Shaping a nanobody against a DUF503 protein

We begin with a nanobody of 113 residues, modelled against a DUF503 domain-containing protein from Eubacteriales.

The target sequence is: MVIAAVEIKLYLPWVHSLKEKRMAVKSVLQKTQHHFHVSAAEVDYQEVQQSAAIAFAVVTCTVGQANQVLQNIMDYVQAHTQAEITNIDRVIY

The starting nanobody is: DVQLVESGGGLVQPGGSLRLSCAASESIFRFLSLAWYRQGPGEQRELVAVINGRGRTRYADSVKGRFTISRDNAKNMVYLLMSNLRPEDTAVYYCNRIHGGPWGQGTQVTVSS

Here is the predicted structure of the unmutated complex.
Amino acid sequence: MVIAAVEIKLYLPWVHSLKEKRMAVKSVLQKTQHHFHVSAAEVDYQEVQQSAAIAFAVVTCTVGQANQVLQNIMDYVQAHTQAEITNIDRVIY
Amino acid sequence: DVQLVESGGGLVQPGGSLRLSCAASESIFRFLSLAWYRQGPGEQRELVAVINGRGRTRYADSVKGRFTISRDNAKNMVYLLMSNLRPEDTAVYYCNRIHGGPWGQGTQVTVSS
């Protein structure tokens, strides 16, 4: 059993309110969660107007499968948000 | 961690052009938004241009229409093409992630006749 997670830090320079930030972050978070059927959450910067950290977790049979799913998640997030990705942290258990 | 090394600076006349390069050595390079910053004499470091992993760009007002940021994900390179250079563009130029880690040594650009 392999458990894999990725944290993606986002910067949203056009956003002028927490409400606007939350809408943009929720959109990409929910789309990604539903597309891949994975656990997903906003995990930091909830009170910061132009920053967010979102995370996804998956269970797979192999490390190779885990890496491929995380790669696909990162590609999908990049394609479905205008936010700038400022950092990516991955972990496999 | 992403290591970023700047190069391509030099002395150029007003109105001239120069291309800066930033080399990276990280497998997640193609996902990261990368930026050029500059710091002039006695000034605070300022953002100049940003490019996301898919090639979308934004620029500081002071350089719009004169500077072009680009990337080559196959070579892990980011570039800054500077055209119509002015004396106020004189600075040390740095490449980094948005809200990124430690600054490199940068590359000096001097615009003087």
């Amino acid at each position: 059993m392999v458990i894999a997670a990725v944290e993606i830090k986002l910067y949203l320079p056009w956003v002028h309110s927490l409400k606007e930030k939350r809408m943009a972050v929720k959109s990409v978070l929910q789309k990604t969660q539903h597309h891949f059927h994975v656990s997903a959450a906003e995990v930091d910067y909830q009170e910061v107007q132009q920053s967010a950290a979102i995370a996804f977790a998956v269970v797979t049979c192999t490390v190779g499968q885990a890496n491929q799913v995380l790669q696909n998640i990162m590609d999908y997030v990049q394609a479905h948000t205008q936010a700038e990705i400022t950092n990516i942290d991955r972990v496999i258990y | 961690d992403v290591q970023l090394v700047e190069s391509g600076g030099g002395l150029v006349q007003p109105g001239g052009s120069l291309r800066l390069s930033c080399a990276a050595s990280e497998s997640i390079f193609r996902f990261l938004s990368l930026a050029w910053y500059r710091q002039g004499p006695g000034e605070q470091r300022e953002l100049v241009a940003v490019i996301n992993g898919r090639g979308r760009t934004r620029y500081a007002d002071s350089v719009k229409g004169r500077f072009t940021i680009s990337r080559d994900n196959a070579k892990n390179m980011v570039y800054l093409l500077m055209s119509n250079l002015r004396p106020e563009d004189t600075a040390v130029y740095y490449c980094n992630r948005i809200h990124g880690g430690p600054w490199g040594q940068g590359t000096q650009v001097t615009v003087s006749s």

Numbering runs sequentially along each chain, without an antibody scheme. Every structure and outcome here is computed, so the rankings reflect a predicted interface and nothing measured at the bench.

The nanobody sits across a target helix and strand. In CDR1, R30 and F31 meet the helix, while L32 and S33 follow the strand. In CDR2, R54 and R56 lie near the helix's end, and R58 reaches the strand. CDR3 adds R97, I98 and H99, around the target's N87, T86 and Y11. Each variant is compared with the parent sequence, meaning the best design so far.

We first try L32F, R58Y, R97D and H99Y. In the parent, L32 and R97 contact the target's N87, R58 forms a salt bridge with its E84, and H99 rests on its Y11. The variant ranks far worse and cannot be placed reliably on the target. Losing the salt bridge and reversing a charge may contribute, but we cannot separate the replacements.

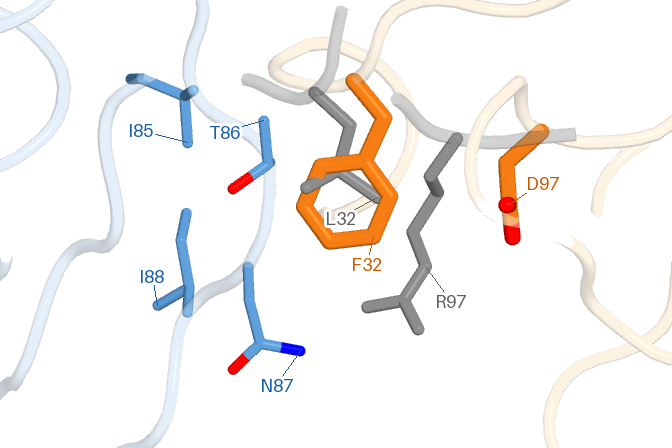
L32F and R97D beside target residues I85 to I88, with old side chains gray, new ones orange and the target blue. Only one of the repeated predictions is pictured each time, with dashes for its possible hydrogen bonds; the text goes by what most predictions agree on, which may be fewer bonds.

Next come R54Y, R56G and R97W. These arginines respectively touch the target's Q78 and A79, hydrogen-bond to its Q82 backbone, and hydrogen-bond to its N87. The predicted effect is strongly negative. No dependable pose emerges, perhaps because several polar anchors disappear together.

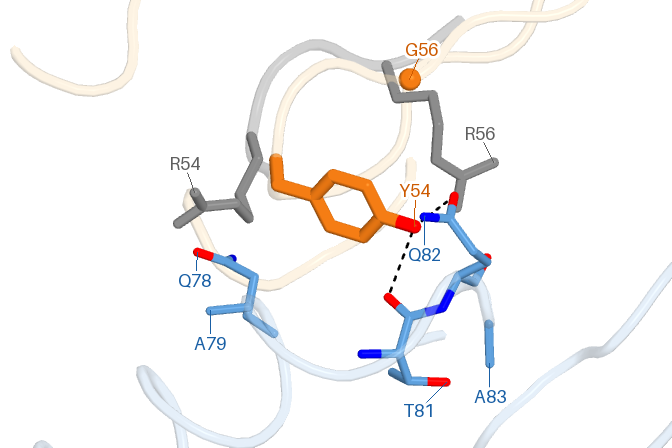
R54Y and R56G with target residues Q78, A79 and T81 to A83.

Now consider L32Y, V50H, R58K and R97H. L32 and R97 adjoin the target's N87, V50 grazes its E84, and R58 pairs with that glutamate. This variant is predicted to bind much worse. Lysine keeps the positive charge at 58, but the pose is too uncertain to show which replacement matters.

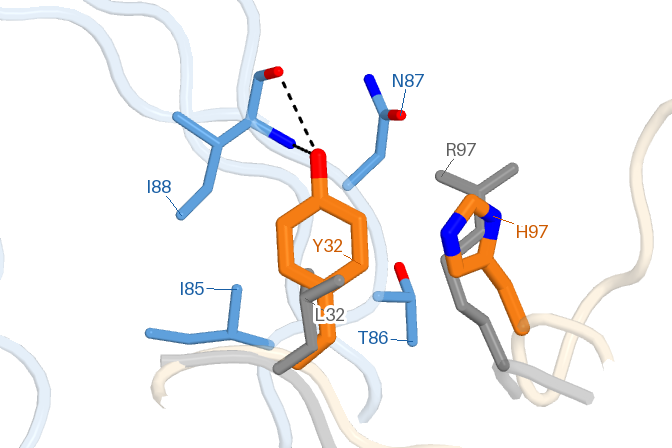
L32Y and R97H along target residues I85 to I88.

Another variant combines F31L, S33N and R56I. F31 nestles among the target's Q71, M74, D75 and I88, S33 shares a backbone hydrogen bond with its I85, and R56 meets its Q82. Together they are expected to hurt badly. L31 retains the target's M74 and I88 but loses Q71 and D75. N33 gains a hydrogen bond to the target's E84, yet I56 has no steady partner and nearby R54 and R58 lose contacts, suggesting that CDR2 sits less snugly.

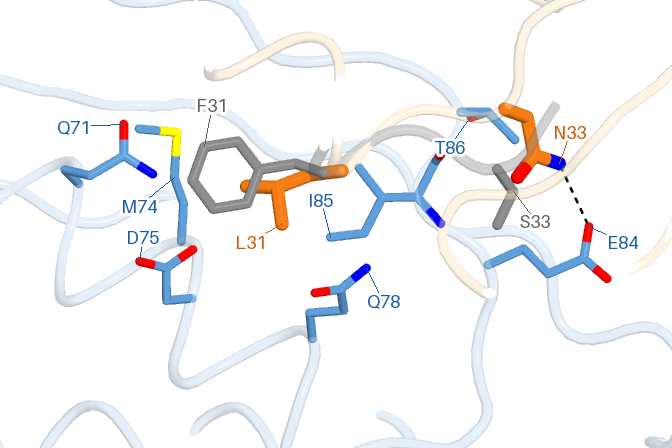
F31L and S33N with target residues Q71, M74, D75, Q78 and E84 to T86.

What about S33Q alone? The serine lies against the target's E84 and pairs with I85 through the backbone. The replacement is predicted to diminish binding sharply. The backbone bond survives, but the E84 contact goes, as do those of R54 with the target's A79 and R56 with its Q82. Although binder residues 26 to 28 gain contacts, glutamine probably needs more room than this spot offers.

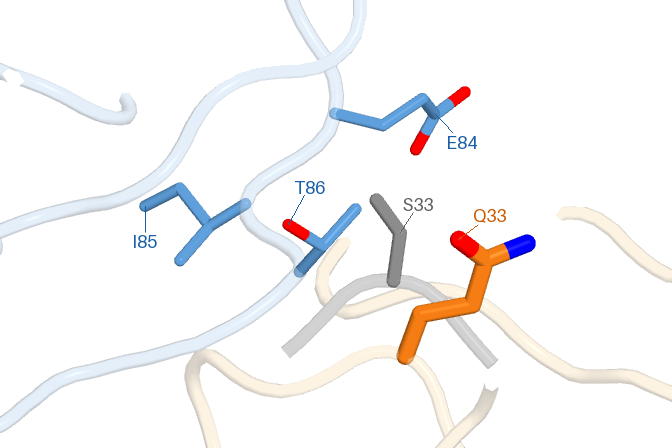
S33Q beside target residues E84, I85 and T86.

We turn to R30V, L32P, R54F and R58Q. R30 and R58 form salt bridges with the target's D75 and E84, L32 touches its N87, and R54 its Q78 and A79. The combination ranks far worse, with no trustworthy pose. Both salt bridges become impossible and proline constrains CDR1, either of which could contribute.

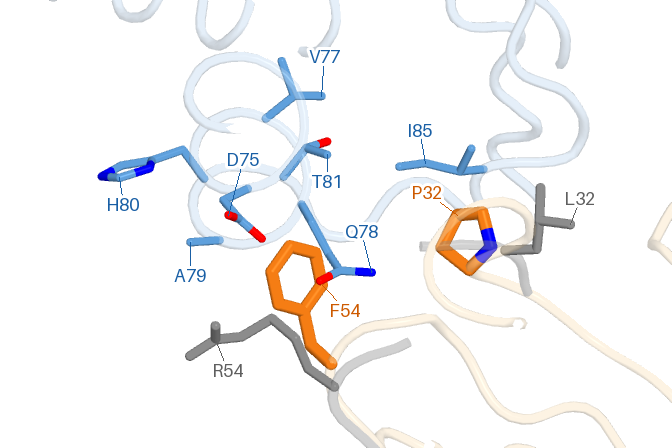
R54F and L32P, laid onto the earlier design's pose, with target residues D75, V77 to T81 and I85.

Then we have R30K, G53R, R54G and I98M. R30 pairs with the target's D75, G53 and R54 border its Q78, and I98 lies against its Y11 and T86. The predicted effect is heavily negative, and the placement is uncertain. Moving the arginine might disturb the CDR2 turn, though no contacts are available to confirm that.

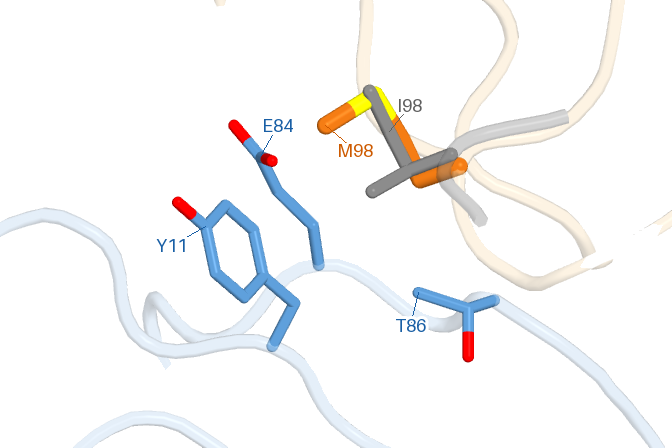
I98M, laid onto the earlier design's pose, with target residues Y11, E84 and T86.

Take I28L, in CDR1, where isoleucine only brushes the target's I88. This variant ranks better and becomes the parent sequence. L28 settles against the target's M74, I88 and R90, and L32 now reaches I88 too. Leucine is the same size but branches farther from the backbone, which likely fits this largely greasy patch more closely.

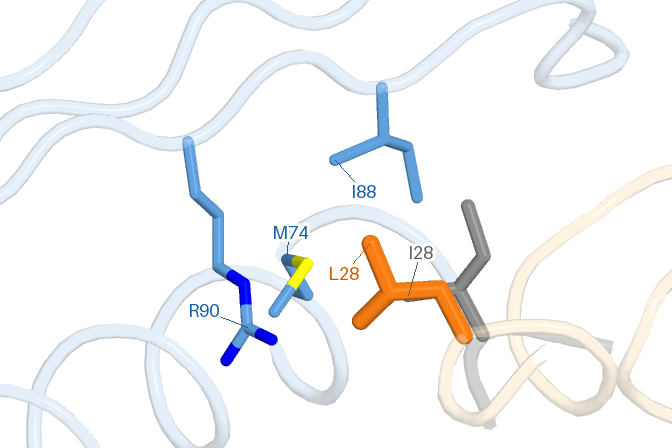
I28L with target residues M74, I88 and R90.

With L28 in place, we try L32W. The leucine at 32 contacts the target's N87 and I88. Tryptophan is predicted to bind much worse. It gives up both and merely skims the target's I85, while L28 loses the target's R90 and R97 loses a hydrogen bond to the T86 backbone. The double ring is probably too bulky to lie along this strand.

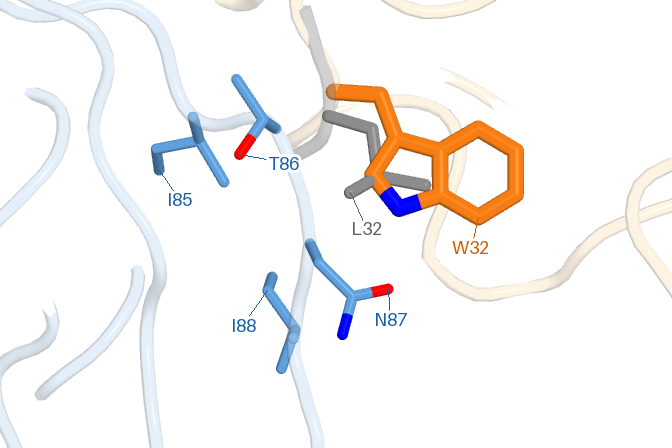
L32W along target residues I85 to I88.

Next are L28I, R30S, R54K and H99R. L28 sits against the target's M74, I88 and R90, R30 pairs with its D75, R54 meets its Q78 and A79, and H99 its Y11. The set is expected to hurt considerably. R99 adds a hydrogen bond to the target's S51, but I28 makes only glancing contact, S30 loses the salt bridge and K54 leaves A79. Undoing I28L plausibly explains part of the drop.

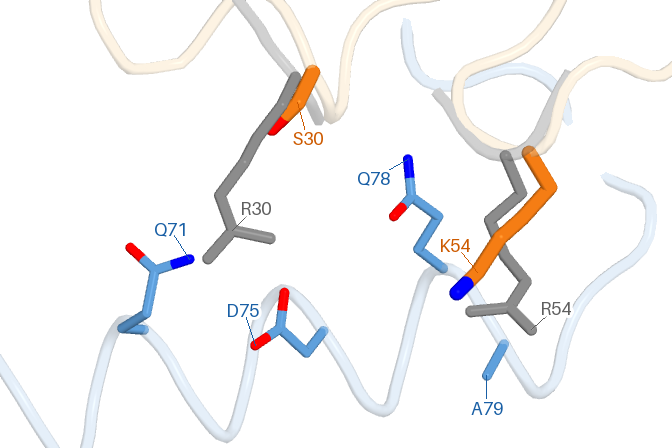
R54K and R30S with target residues Q71, D75, Q78 and A79.

Now we isolate S33N. Here serine touches the target's E84 and bonds to the I85 backbone through both its main chain and its side chain. The variant ranks far worse. Asparagine hydrogen-bonds to the target's E84, but the pose shifts, and F31, R54 and R56 all lose contacts. As with glutamine, a larger side chain seems to unsettle its surroundings.

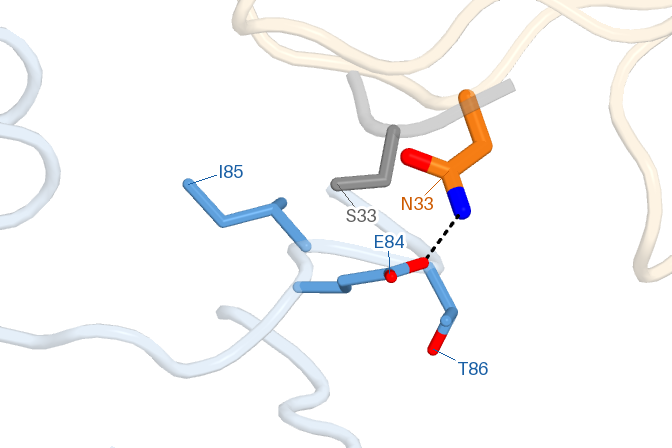
S33N beside target residues E84, I85 and T86.

F31P replaces the ring that sits among the target's Q71, M74, D75 and I88. It is predicted to diminish binding greatly. Of those partners proline keeps only I88, and L28 comes away from its patch as well. The ring probably both covers the helix and supports the shape of CDR1.

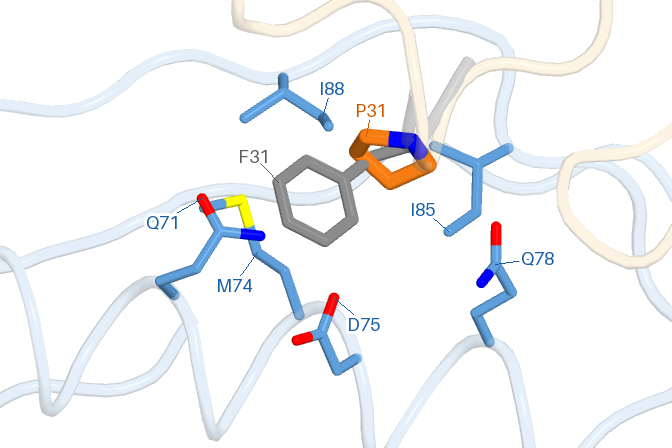
F31P with target residues Q71, M74, D75, Q78, I85 and I88.

F31Y changes the same ring, with the same neighbors on the target. The ranking is essentially unchanged, and the parent stays. Tyrosine holds the target's M74, D75 and I88, trades Q71 for Q78 and hydrogen-bonds to D75, while L32 slips off I88. These gains and losses may simply cancel.

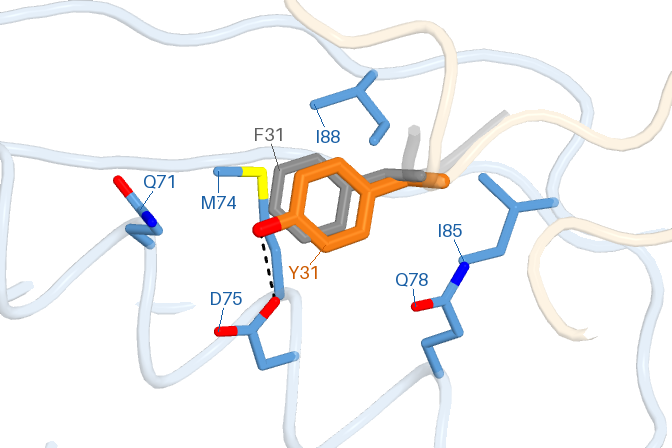
F31Y with target residues Q71, M74, D75, Q78, I85 and I88.

Consider L28V, L32Y, R56Y and I98L. L28 contacts the target's M74, I88 and R90, L32 its N87 and I88, R56 its Q82, and I98 its Y11 and T86. The predicted effect is negative. Y32 adds the target's T86, L98 adds its E84 and Y56 keeps its Q82, but V28 only grazes its R90. The short valine is a likely culprit, though it is not tested alone.

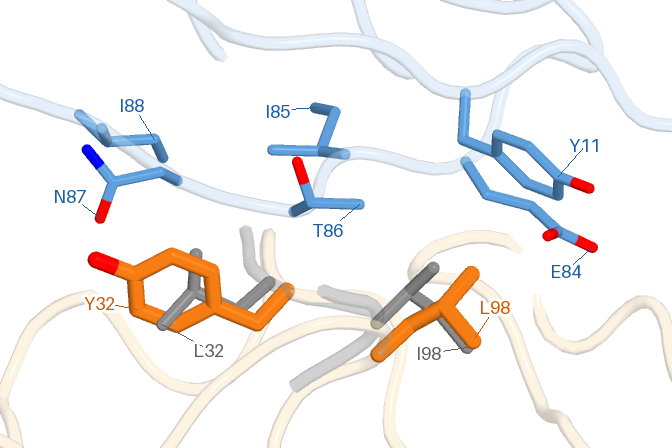
L32Y and I98L with target residues Y11 and E84 to I88.

Now take L32F, S33A, R54L and I98L. L32 and S33 follow the target's strand, R54 lies by its Q78 and A79, and I98 by its Y11 and T86. This combination is predicted to boost binding, and all four replacements enter the parent sequence. F32 spans the target's T86 to I88, A33 keeps the backbone bond to its I85, and L98 extends to its E84, while L54 retains only its Q78. Broader coverage of the strand may explain the gain, but no single replacement can claim it.

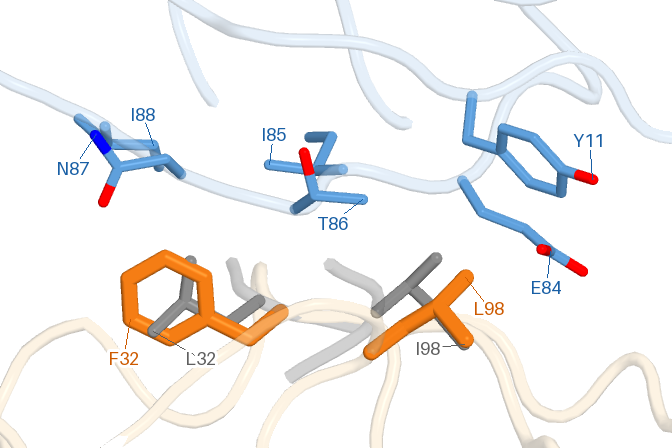
L32F and I98L with target residues Y11 and E84 to I88.

On that parent we try F31Y, L34M and G101E. F31 touches the target's Q71, M74, D75, Q78 and I88, whereas L34 and G101 have no lasting target contact. The variant is predicted to bind better and is carried forward. Y31 hydrogen-bonds to the target's D75 and R97 regains the T86 backbone, while R56 loses a hydrogen bond to the target's Q82. M34 and E101 still have no steady partners, and F31Y alone was neutral earlier, so the contacts do not settle the cause.

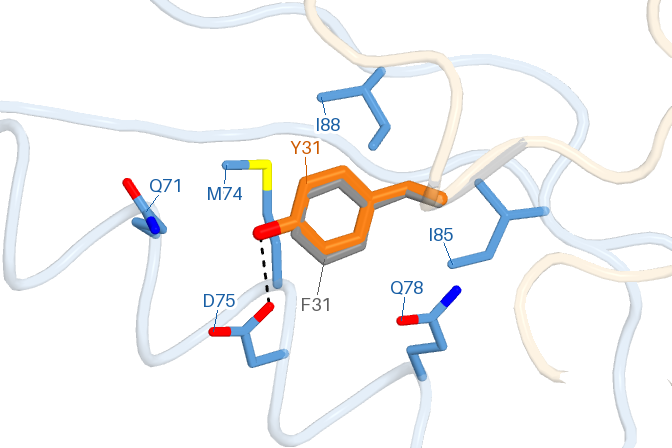
F31Y with target residues Q71, M74, D75, Q78, I85 and I88.

That variant is the best overall. It ranks far better than the start, has a confidently predicted interface, and carries I28L, F31Y, L32F, S33A, L34M, R54L, I98L and G101E.

Its sequence is: DVQLVESGGGLVQPGGSLRLSCAASESLFRYFAMAWYRQGPGEQRELVAVINGLGRTRYADSVKGRFTISRDNAKNMVYLLMSNLRPEDTAVYYCNRLHGEPWGQGTQVTVSS

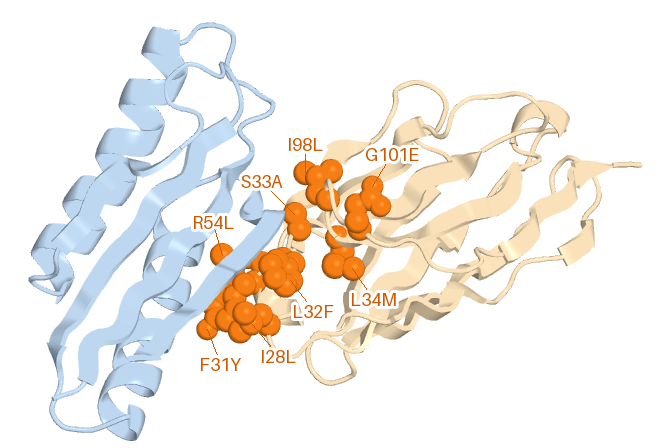
The final complex, with the target pale blue, the binder pale orange and side chains that differ from the start as orange spheres.

So what does this target want? The predictions favor a closely fitted CDR1: leucine at 28 against the target's M74 and I88, phenylalanine or tyrosine at 31 against its helix, and a small residue at 33, serine or alanine, where the backbone pairs with its I85. Phenylalanine at 32 and leucine at 98 cover the strand, and leucine at 54 meets the target's Q78, though their support comes only in combination.

Around that core, the best design keeps R30 and R58 opposite the target's D75 and E84, R97 bonded to its T86 and N87, R56 by its Q82 and H99 by its Y11. These were changed only in groups that ranked worse, so keeping them is prudent, although their individual worth is untested. The predictions argue most directly against proline at 31, tryptophan at 32, and asparagine or glutamine at 33.